The starting design is an antibody Fv that sits against a PqqD family protein from a Desulfobacterales bacterium, mostly through its heavy-chain CDR-H2. This loop runs along a target strand and reaches side chains toward the neighboring helices. All structures and changes in binding described here come from computation, not experiment.

Target sequence: MTLSDTTKVSVSDHTLTQNVRGETVMLNLDSECYFGLDKVGTRMWTVLCETESIQKAYETLKDRYDVAADVLRSDLVDFVEKMAGHGLLELHDK

Starting design: VH: EVQLQQSGAELVRPGALVKLSCKASGFTITDRFVHWVKQRPEQGLEWIGWIDPKFGMLIYDPRFRGKASITADTSSNTAYLQLSSLTSEDAAVYYCATSPPEQFRAMDYWGQGTTLTVSA VL: DIQMTQSPSSLFASLGGKVTITCKASQDISKYLAWFQHKPGKGPRLLIHYASTLAPGIPSRFSGSGSGRDYSFSISNLEPEDIATYYCLQSGDPSTFGGGTKLEIK

Modelled complex:
Amino acid sequence: MTLSDTTKVSVSDHTLTQNVRGETVMLNLDSECYFGLDKVGTRMWTVLCETESIQKAYETLKDRYDVAADVLRSDLVDFVEKMAGHGLLELHDK
Amino acid sequence: EVQLQQSGAELVRPGALVKLSCKASGFTITDRFVHWVKQRPEQGLEWIGWIDPKFGMLIYDPRFRGKASITADTSSNTAYLQLSSLTSEDAAVYYCATSPPEQFRAMDYWGQGTTLTVSA
Amino acid sequence: DIQMTQSPSSLFASLGGKVTITCKASQDISKYLAWFQHKPGKGPRLLIHYASTLAPGIPSRFSGSGSGRDYSFSISNLEPEDIATYYCLQSGDPSTFGGGTKLEIK
């Protein structure tokens, strides 16, 4: 899937989430599967949910971490694709 | 070449906790999902869950919630399966396996298995 | 939770013959279905993924087909090394194995 700067994201209506000690536990209500994220994944998740924008999430995360810009962007795109592919995020082409 | 080397056989007591390991070589574990699979005699194969070590992304079959904990240590290129509150039902051979990171890909490389025995 | 019904549970066949094993899913799994060979003392071996695609290094005498809920796996020109237990797997979230088919060759 190719994502653009105008792509918006939102948490799936079918997902319940809880933060536990800086990690995320998620329940997909359709599959009844539990998903988890470690502290690194939780930070990406949290910023994406707050900004609802890949570009805004990238800018927020870049300010917090000393990492090459292209590496951060590729990791964020990879994360969004995985989350959407497993039904945890919804992508909107706007 | 891709290889998964699992830790040796375990004999443990009921109620104990055990941590099984799966060391990858020939690839970096952050490039693939690592799965765990249980096999009891006469019961066939049961999928436990997978981890994407890149983000610590985890999924478990609901039947293993509270029983199994999957982790990875990217610095040692090793995935782990922890089993708690052991009973005779946990006695099995446990396999680790990897799949490509594309959605819903099947496990293409497997470890040799670790036999877990739970004493009476 | 997707249930996989694998048939038969055991099978006897002759060298050089052909066998067919089926798996039926409780719902449409969109060809996310794989077949594995499992021998005692070894890890399972991927034979087929995406219903019909042979895994690397797997001989063409292994084949798979199907769509929707109904999937089939066949081995032709049976050899002694084909004695094993065979499993289907639907590879969704969560993944589910079929009950297995023990193949014996006489």
């Amino acid at each position: 899937m190719t994502l653009s700067d105008t792509t918006k994201v939102s948490v799936s209506d079918h997902t319940l989430t809880q933060n536990v000690r800086g990690e995320t536990v998620m329940l997909n209500l359709d599959s009844e599967c539990y998903f988890g994220l470690d502290k690194v994944g939780t930070r990406m998740w949290t910023v994406l949910c707050e900004t609802e924008s890949i570009q805004k999430a990238y800018e927020t995360l870049k300010d917090r971490y000393d990492v090459a810009a292209d590496v951060l962007r590729s990791d964020l795109v990879d994360f969004v694709e995985k989350m959407a592919g497993h039904g945890l995020l919804e992508l909107h082409d706007k | 070449e891709v290889q998964l080397q699992q830790s040796g056989a375990e004999l443990v007591r009921p109620g104990a906790l055990v941590k099984l390991s799966c060391k990858a070589s020939g690839f970096t574990i952050t490039d693939r999902f690592v799965h765990w699979v249980k096999q009891r005699p006469e019961q066939g194969l049961e999928w436990i869950g997978w981890i994407d070590p890149k983000f610590g992304m985890l999924i478990y079959d609901p039947r293993f919630r509270g029983k199994a904990s999957i982790t990875a240590d990217t610095s040692s290129n090793t995935a782990y399966l922890q089993l708690s509150s052991l009973t005779s039902e946990d006695a099995a051979v446990y396999y680790c396996a990897t799949s490509p990171p594309e959605q819903f890909r099947a496990m293409d490389y497997w470890g040799q298995g670790t036999t877990l025995t739970v004493s009476a | 939770d997707i249930q996989m019904t694998q048939s038969p549970s055991s099978l006897f066949a002759s060298l050089g013959g052909k066998v067919t094993i089926t798996c039926k899913a409780s719902q449409d799994i969109s060809k996310y279905l794989a077949w594995f060979q499992h021998k005692p003392g070894k890890g399972p071996r991927l034979l087929i993924h995406y219903a019909s695609t042979l895994a690397p290094g797997i001989p063409s005498r292994f084949s798979g087909s199907g769509s929707g809920r109904d999937y089939s796996f066949s081995i032709s020109n049976l050899e002694p090394e084909d004695i094993a237990t065979y499993y289907c797997l639907q590879s969704g979230d969560p993944s589910t194995f079929g009950g297995g088919t023990k193949l014996e060759i006489k």

Residues are numbered sequentially along each chain, not by an antibody scheme. Heavy-chain G56, L58 and Y60 form backbone hydrogen bonds with target D38, G36 and Y34, respectively. Heavy-chain F55 and M57 lie on a largely hydrophobic surface, while salt bridges join heavy-chain D52 to target K82 and heavy-chain K54 to target D75 and D78. Light-chain D93 and P94 add contacts from CDR-L3.

Trial 1. What happens with D to F at light-chain position 93?

Result: Predicted affinity is far lower, and the baseline stays. The aspartate rests against target F35 and H86 and hydrogen bonds to the histidine. Phenylalanine cannot make that bond and may be too bulky, though the mutant has no reliable modelled placement to confirm either idea.

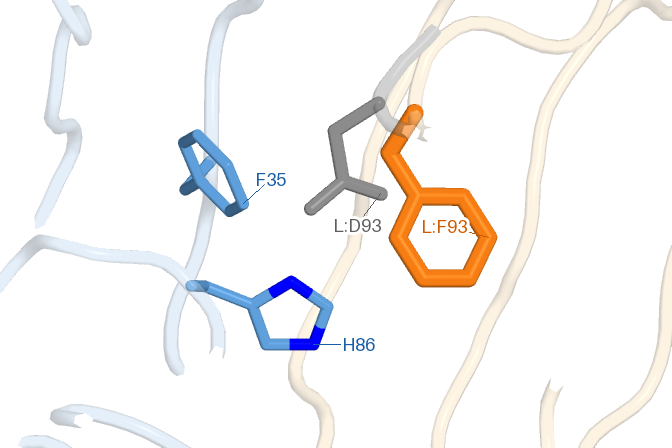
D to F at light-chain position 93 beside target F35 and H86, with the old side chain gray, the new one orange and target residues blue. Throughout, dashed lines are the polar contacts of just the one model drawn; the description keeps to bonds found in a majority of the models.

Trial 2. How does the design fare with F to Q at position 55 and L to F at position 58, both in the heavy chain?

Result: The modelled interface deteriorates sharply, and both mutations are dropped. Heavy-chain F55 lies against target M44, D75, D78, F79 and K82, while heavy-chain L58 meets target G36. Replacing a well-packed ring with a polar amide is plausibly costly, but the new complex is uncertain and the two effects cannot be separated.

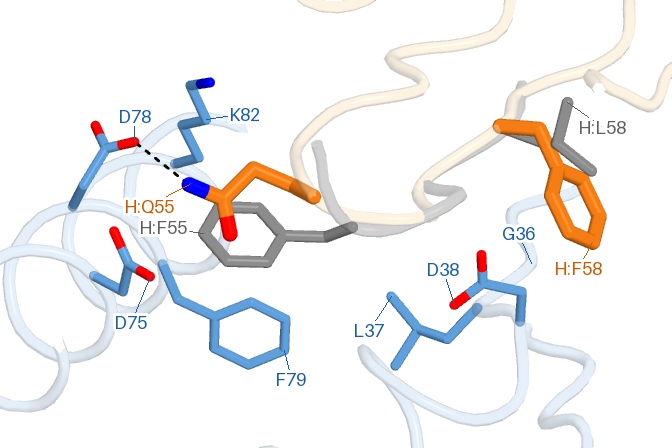
F to Q at heavy-chain position 55 and L to F at 58, with target G36, L37, D38, D75, D78, F79 and K82.

Trial 3. What about L to W at heavy-chain position 58?

Result: This mutation is expected to help, and it enters the baseline. Tryptophan keeps leucine's packing and backbone hydrogen bond with target G36 and also reaches target V25 and F35. Its broad ring probably helps by covering more surface without disturbing the strand pairing. Elsewhere, heavy-chain Q103 shifts its packing from target G85 to H86.

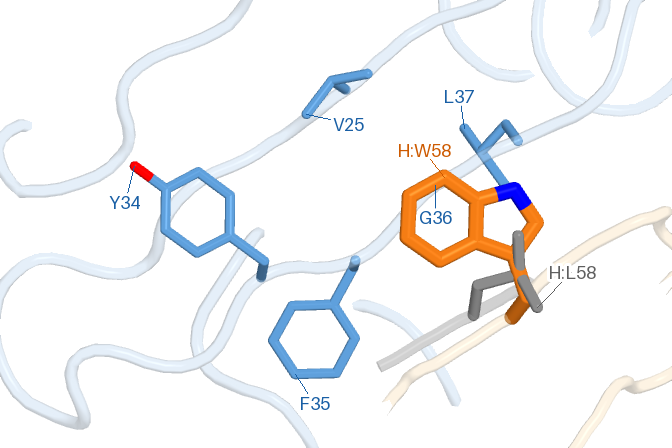
L to W at heavy-chain position 58, with target V25, Y34, F35, G36 and L37.

Trial 4. What follows from M to E at heavy-chain position 57 together with D to N at light-chain position 93?

Result: By the model, this design is much less likely to bind, so the baseline holds. The methionine contacts target F35, L37, M83 and H86, and the aspartate leans on target H86. No dependable arrangement emerges for the mutant. Burying a charge among mostly nonpolar residues is a likely penalty, although the light-chain mutation may contribute.

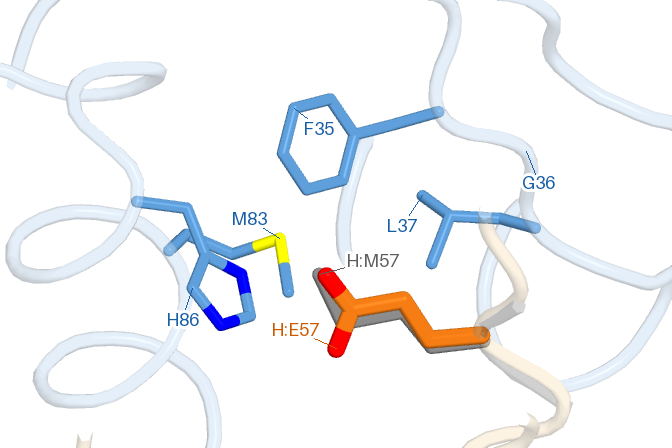
M to E at heavy-chain position 57, with target F35, G36, L37, M83 and H86.

Trial 5. What does G to I at heavy-chain position 56 do?

Result: It is computed to be highly unfavorable and is not kept. The glycine hydrogen bonds to target D38, backbone to backbone. A branched side chain may crowd this close approach or resist the loop's shape, but the mutant's contacts are too uncertain to tell.

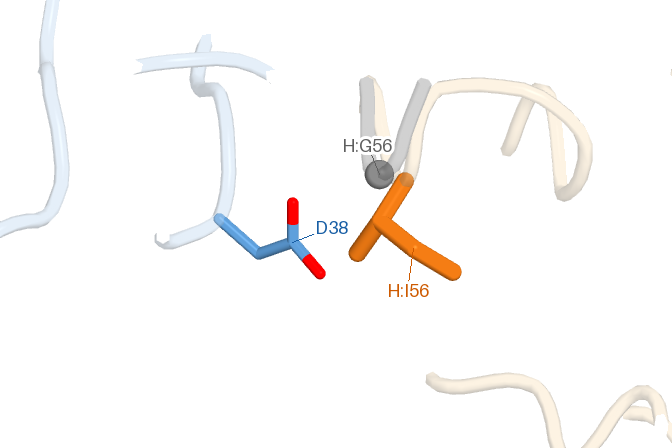
G to I at heavy-chain position 56, beside target D38.

Trial 6. What if the heavy chain takes D to Y at position 52 and I to P at position 59?

Result: Predicted affinity is lower, and neither is carried forward. Tyrosine packs against target D78 and K82 and hydrogen bonds to D78, but the salt bridge to K82 is gone. Proline only grazes target Y34 and F35, whereas isoleucine rests on target C33 and F35. Among other shifts, heavy-chain G56 loses its bond to target D38, while heavy-chain P101 gains one to target K82. The lost charge pair, proline's rigid backbone, or both could be responsible.

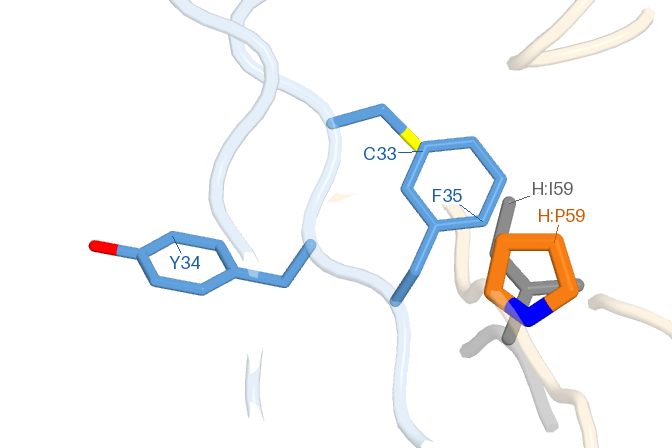
I to P at heavy-chain position 59, with target C33, Y34 and F35.

Trial 7. How do G to H at position 56 and Q to Y at position 103 play out in the heavy chain?

Result: The pair is expected to hurt badly and is set aside. In the baseline, the glycine bonds to target D38, and the glutamine touches and hydrogen bonds to target H86. The mutant cannot be placed with confidence. Trouble with a side chain at position 56 would fit trial 5, though this trial does not isolate it.

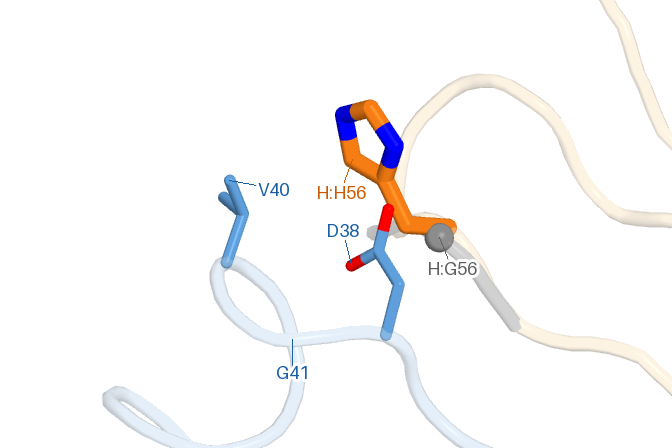
G to H at heavy-chain position 56, with target D38, V40 and G41.

Trial 8. What comes of I to G at heavy-chain position 59?

Result: The modelled interface improves, giving a new baseline. Glycine gives up isoleucine's packing on target C33 and F35 and merely brushes target Y34 and F35, so its own contacts do not explain the gain. Nearby, heavy-chain W50 now meets target F35, and heavy-chain M57 moves from target F35 and H86 to F79 and K82. Removing the side chain may let these neighbors settle better.

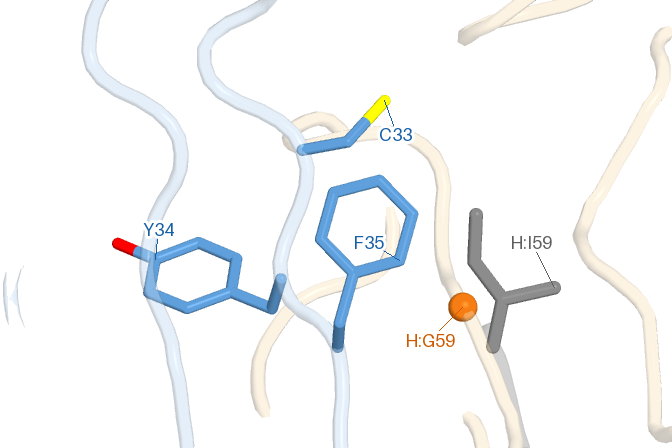
I to G at heavy-chain position 59, with target C33, Y34 and F35.

Trial 9. What is the effect of F to V at position 33 and M to F at position 57, both in the heavy chain?

Result: Predicted affinity is higher, and both join the baseline. At position 33, valine loses the ring's contact with target K82 and finds no lasting replacement. At position 57, phenylalanine retains target L37, K82 and M83, leaves F79, and adds F35, H86 and L88. Fuller packing of this hydrophobic patch is a reasonable explanation, but neither mutation is tested alone.

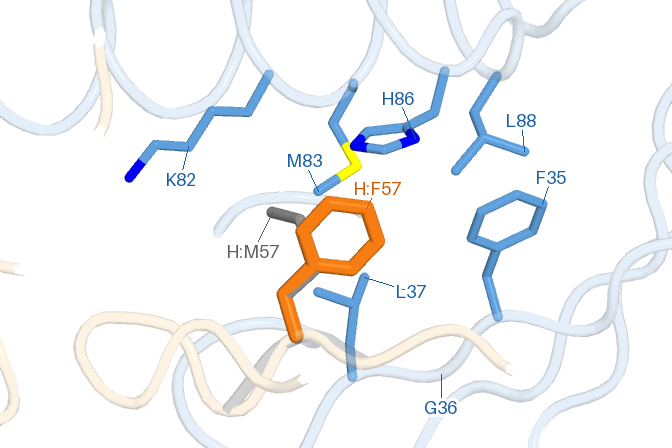
M to F at heavy-chain position 57, with target F35, G36, L37, K82, M83, H86 and L88.

Trial 10. How does D to S at heavy-chain position 52 turn out?

Result: The mutation is computed to be unfavorable, so aspartate stays. Aspartate packs against target K82 and forms a salt bridge with it, whereas serine hardly reaches it. A small polar group appears to be no substitute for the negative charge.

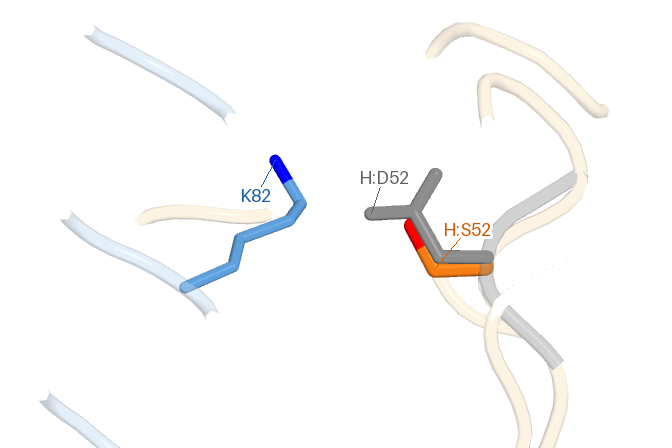
D to S at heavy-chain position 52, beside target K82.

Trial 11. What happens with E to D at position 102 and A to G at position 106 in the heavy chain?

Result: Predicted affinity is essentially unchanged, and the baseline is retained. Neither CDR-H3 position holds a persistent target contact before or after, which probably explains the indifference. Around them, heavy-chain P101 gains a hydrogen bond to target K82, light-chain D93 reaches target C33, and heavy-chain F104 leaves target H86.

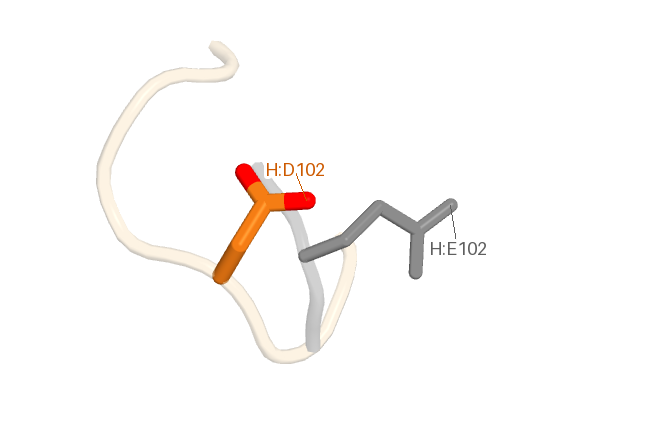
E to D at heavy-chain position 102, with no target residue near enough to draw.

Trial 12. What does F to Q at heavy-chain position 57 do?

Result: The modelled interface deteriorates greatly, and phenylalanine remains. The ring spans target F35, L37, K82, M83, H86 and L88, while glutamine touches only target L37 and F79. Renewed contact between heavy-chain W58 and target V25 does not compensate. The patch seems to need a large nonpolar side chain, in keeping with trial 4.

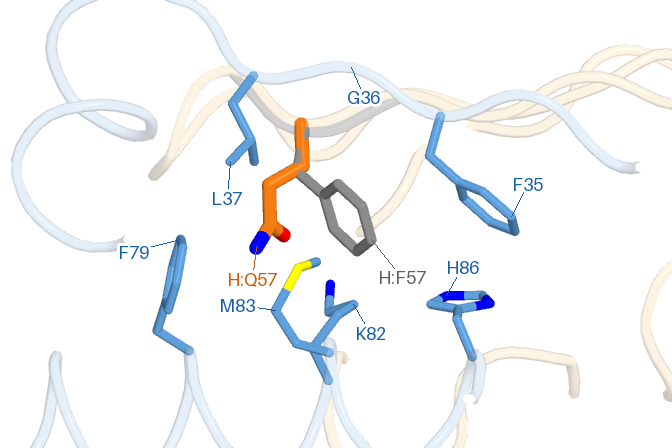
F to Q at heavy-chain position 57, with target F35, G36, L37, F79, K82, M83 and H86.

Trial 13. What about D to G at heavy-chain position 52?

Result: The model makes this design far less likely to bind, and it is discarded. Both the salt bridge and the packing with target K82 vanish. Heavy-chain F55 also loses contact with target D78 and K82, and the hydrogen bonds to target D38 rearrange. Glycine may loosen the loop as well as removing the charge, which would explain why it costs more than serine.

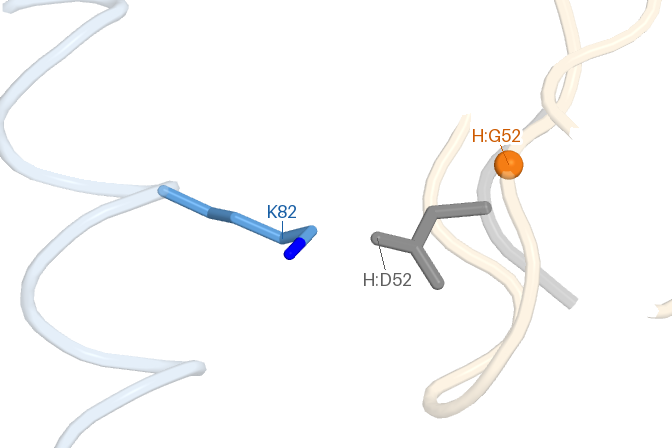
D to G at heavy-chain position 52, beside target K82.

Trial 14. How does the design respond to G to W at heavy-chain position 59?

Result: This mutation is expected to hurt, so glycine is kept. Tryptophan restores packing on target C33 and F35, and heavy-chain F55 gains a backbone bond to target G41. However, heavy-chain Y60 loses its backbone bond to target Y34, and heavy-chain P62 and F104 part from target C33 and H86, respectively. The bulky ring may pry open this end of the strand pairing.

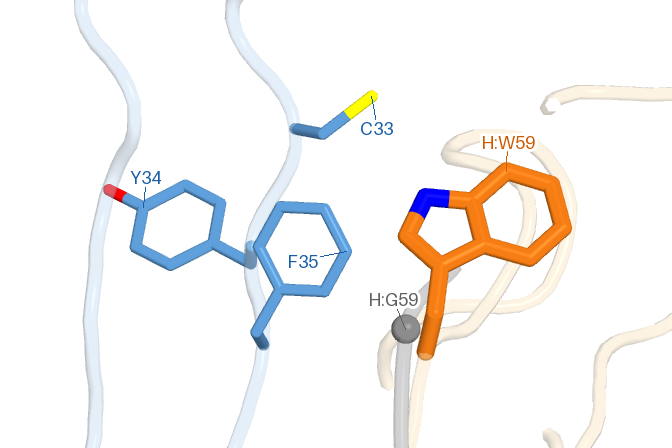
G to W at heavy-chain position 59, with target C33, Y34 and F35.

Trial 15. What follows from G to L at heavy-chain position 56?

Result: Predicted affinity is much lower, leaving the baseline in place. Leucine lies against target D38, but glycine's backbone hydrogen bond to that residue is lost. Together with the isoleucine and histidine trials, this suggests that the loop depends on glycine's small size or backbone freedom.

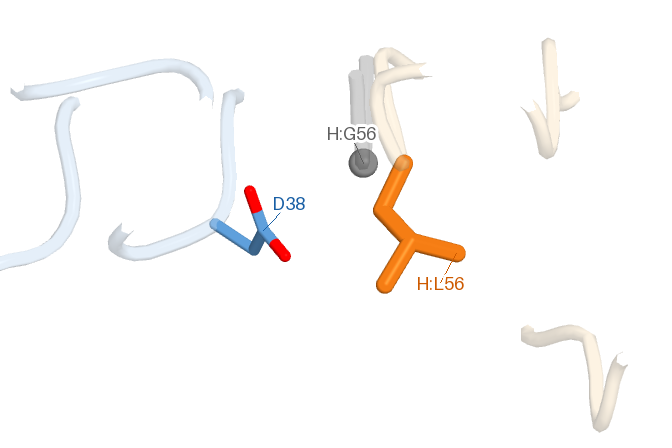
G to L at heavy-chain position 56, beside target D38.

Trial 16. What is the effect of P to R at light-chain position 94?

Result: It is computed to be unfavorable and is not adopted. Arginine keeps proline's contact with target C33 and adds target S31, but light-chain D93 loses its packing on target F35 and its hydrogen bond to target H86. Proline's stiffness may hold its neighbor in position.

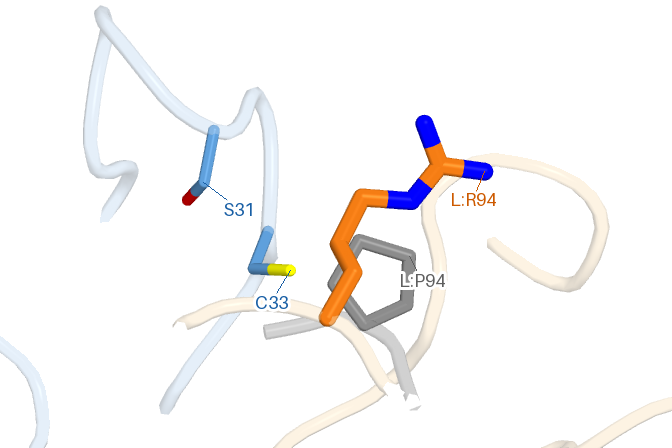
P to R at light-chain position 94, with target S31 and C33.

The best design overall is the baseline set in trial 9, with a confidently modelled interface and far higher predicted affinity than the start. Its mutations are all in the heavy chain: F to V at position 33, M to F at 57, L to W at 58 and I to G at 59.

Final design: VH: EVQLQQSGAELVRPGALVKLSCKASGFTITDRVVHWVKQRPEQGLEWIGWIDPKFGFWGYDPRFRGKASITADTSSNTAYLQLSSLTSEDAAVYYCATSPPEQFRAMDYWGQGTTLTVSA VL: DIQMTQSPSSLFASLGGKVTITCKASQDISKYLAWFQHKPGKGPRLLIHYASTLAPGIPSRFSGSGSGRDYSFSISNLEPEDIATYYCLQSGDPSTFGGGTKLEIK

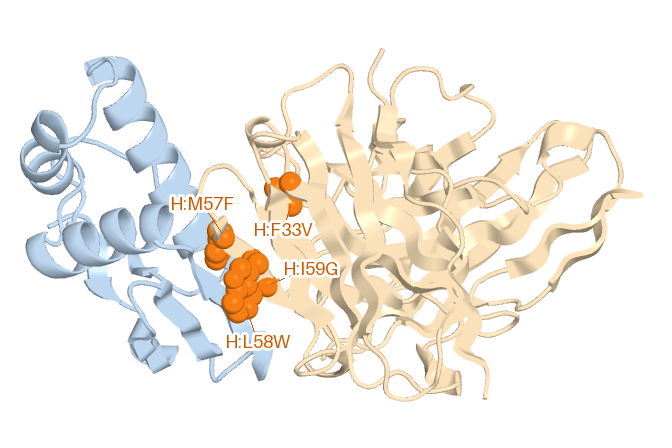
The whole final complex, with the target pale blue, the binder pale orange and side chains that differ from the start as orange spheres.

Against this target, the predictions favor a binder whose heavy-chain positions 56, 58 and 60 pair with the backbone of target D38, G36 and Y34. They favor aromatic side chains along that stretch: heavy-chain F55 against the helices, F57 in the patch around target L37 and M83, and heavy-chain W58 over the strand. Glycine is preferred at heavy-chain positions 56 and 59, and aspartate at 52, opposite target K82. Heavy-chain K54 keeps its salt bridges but is never varied. Light-chain D93 and P94 fare better than the replacements tried.

The predictions argue against polar or charged residues at heavy-chain position 57 and probably 55, bulk at 56 or 59, and loss of the charge at 52. They also disfavor extra side-chain packing that comes at the cost of the backbone hydrogen bonds to the target.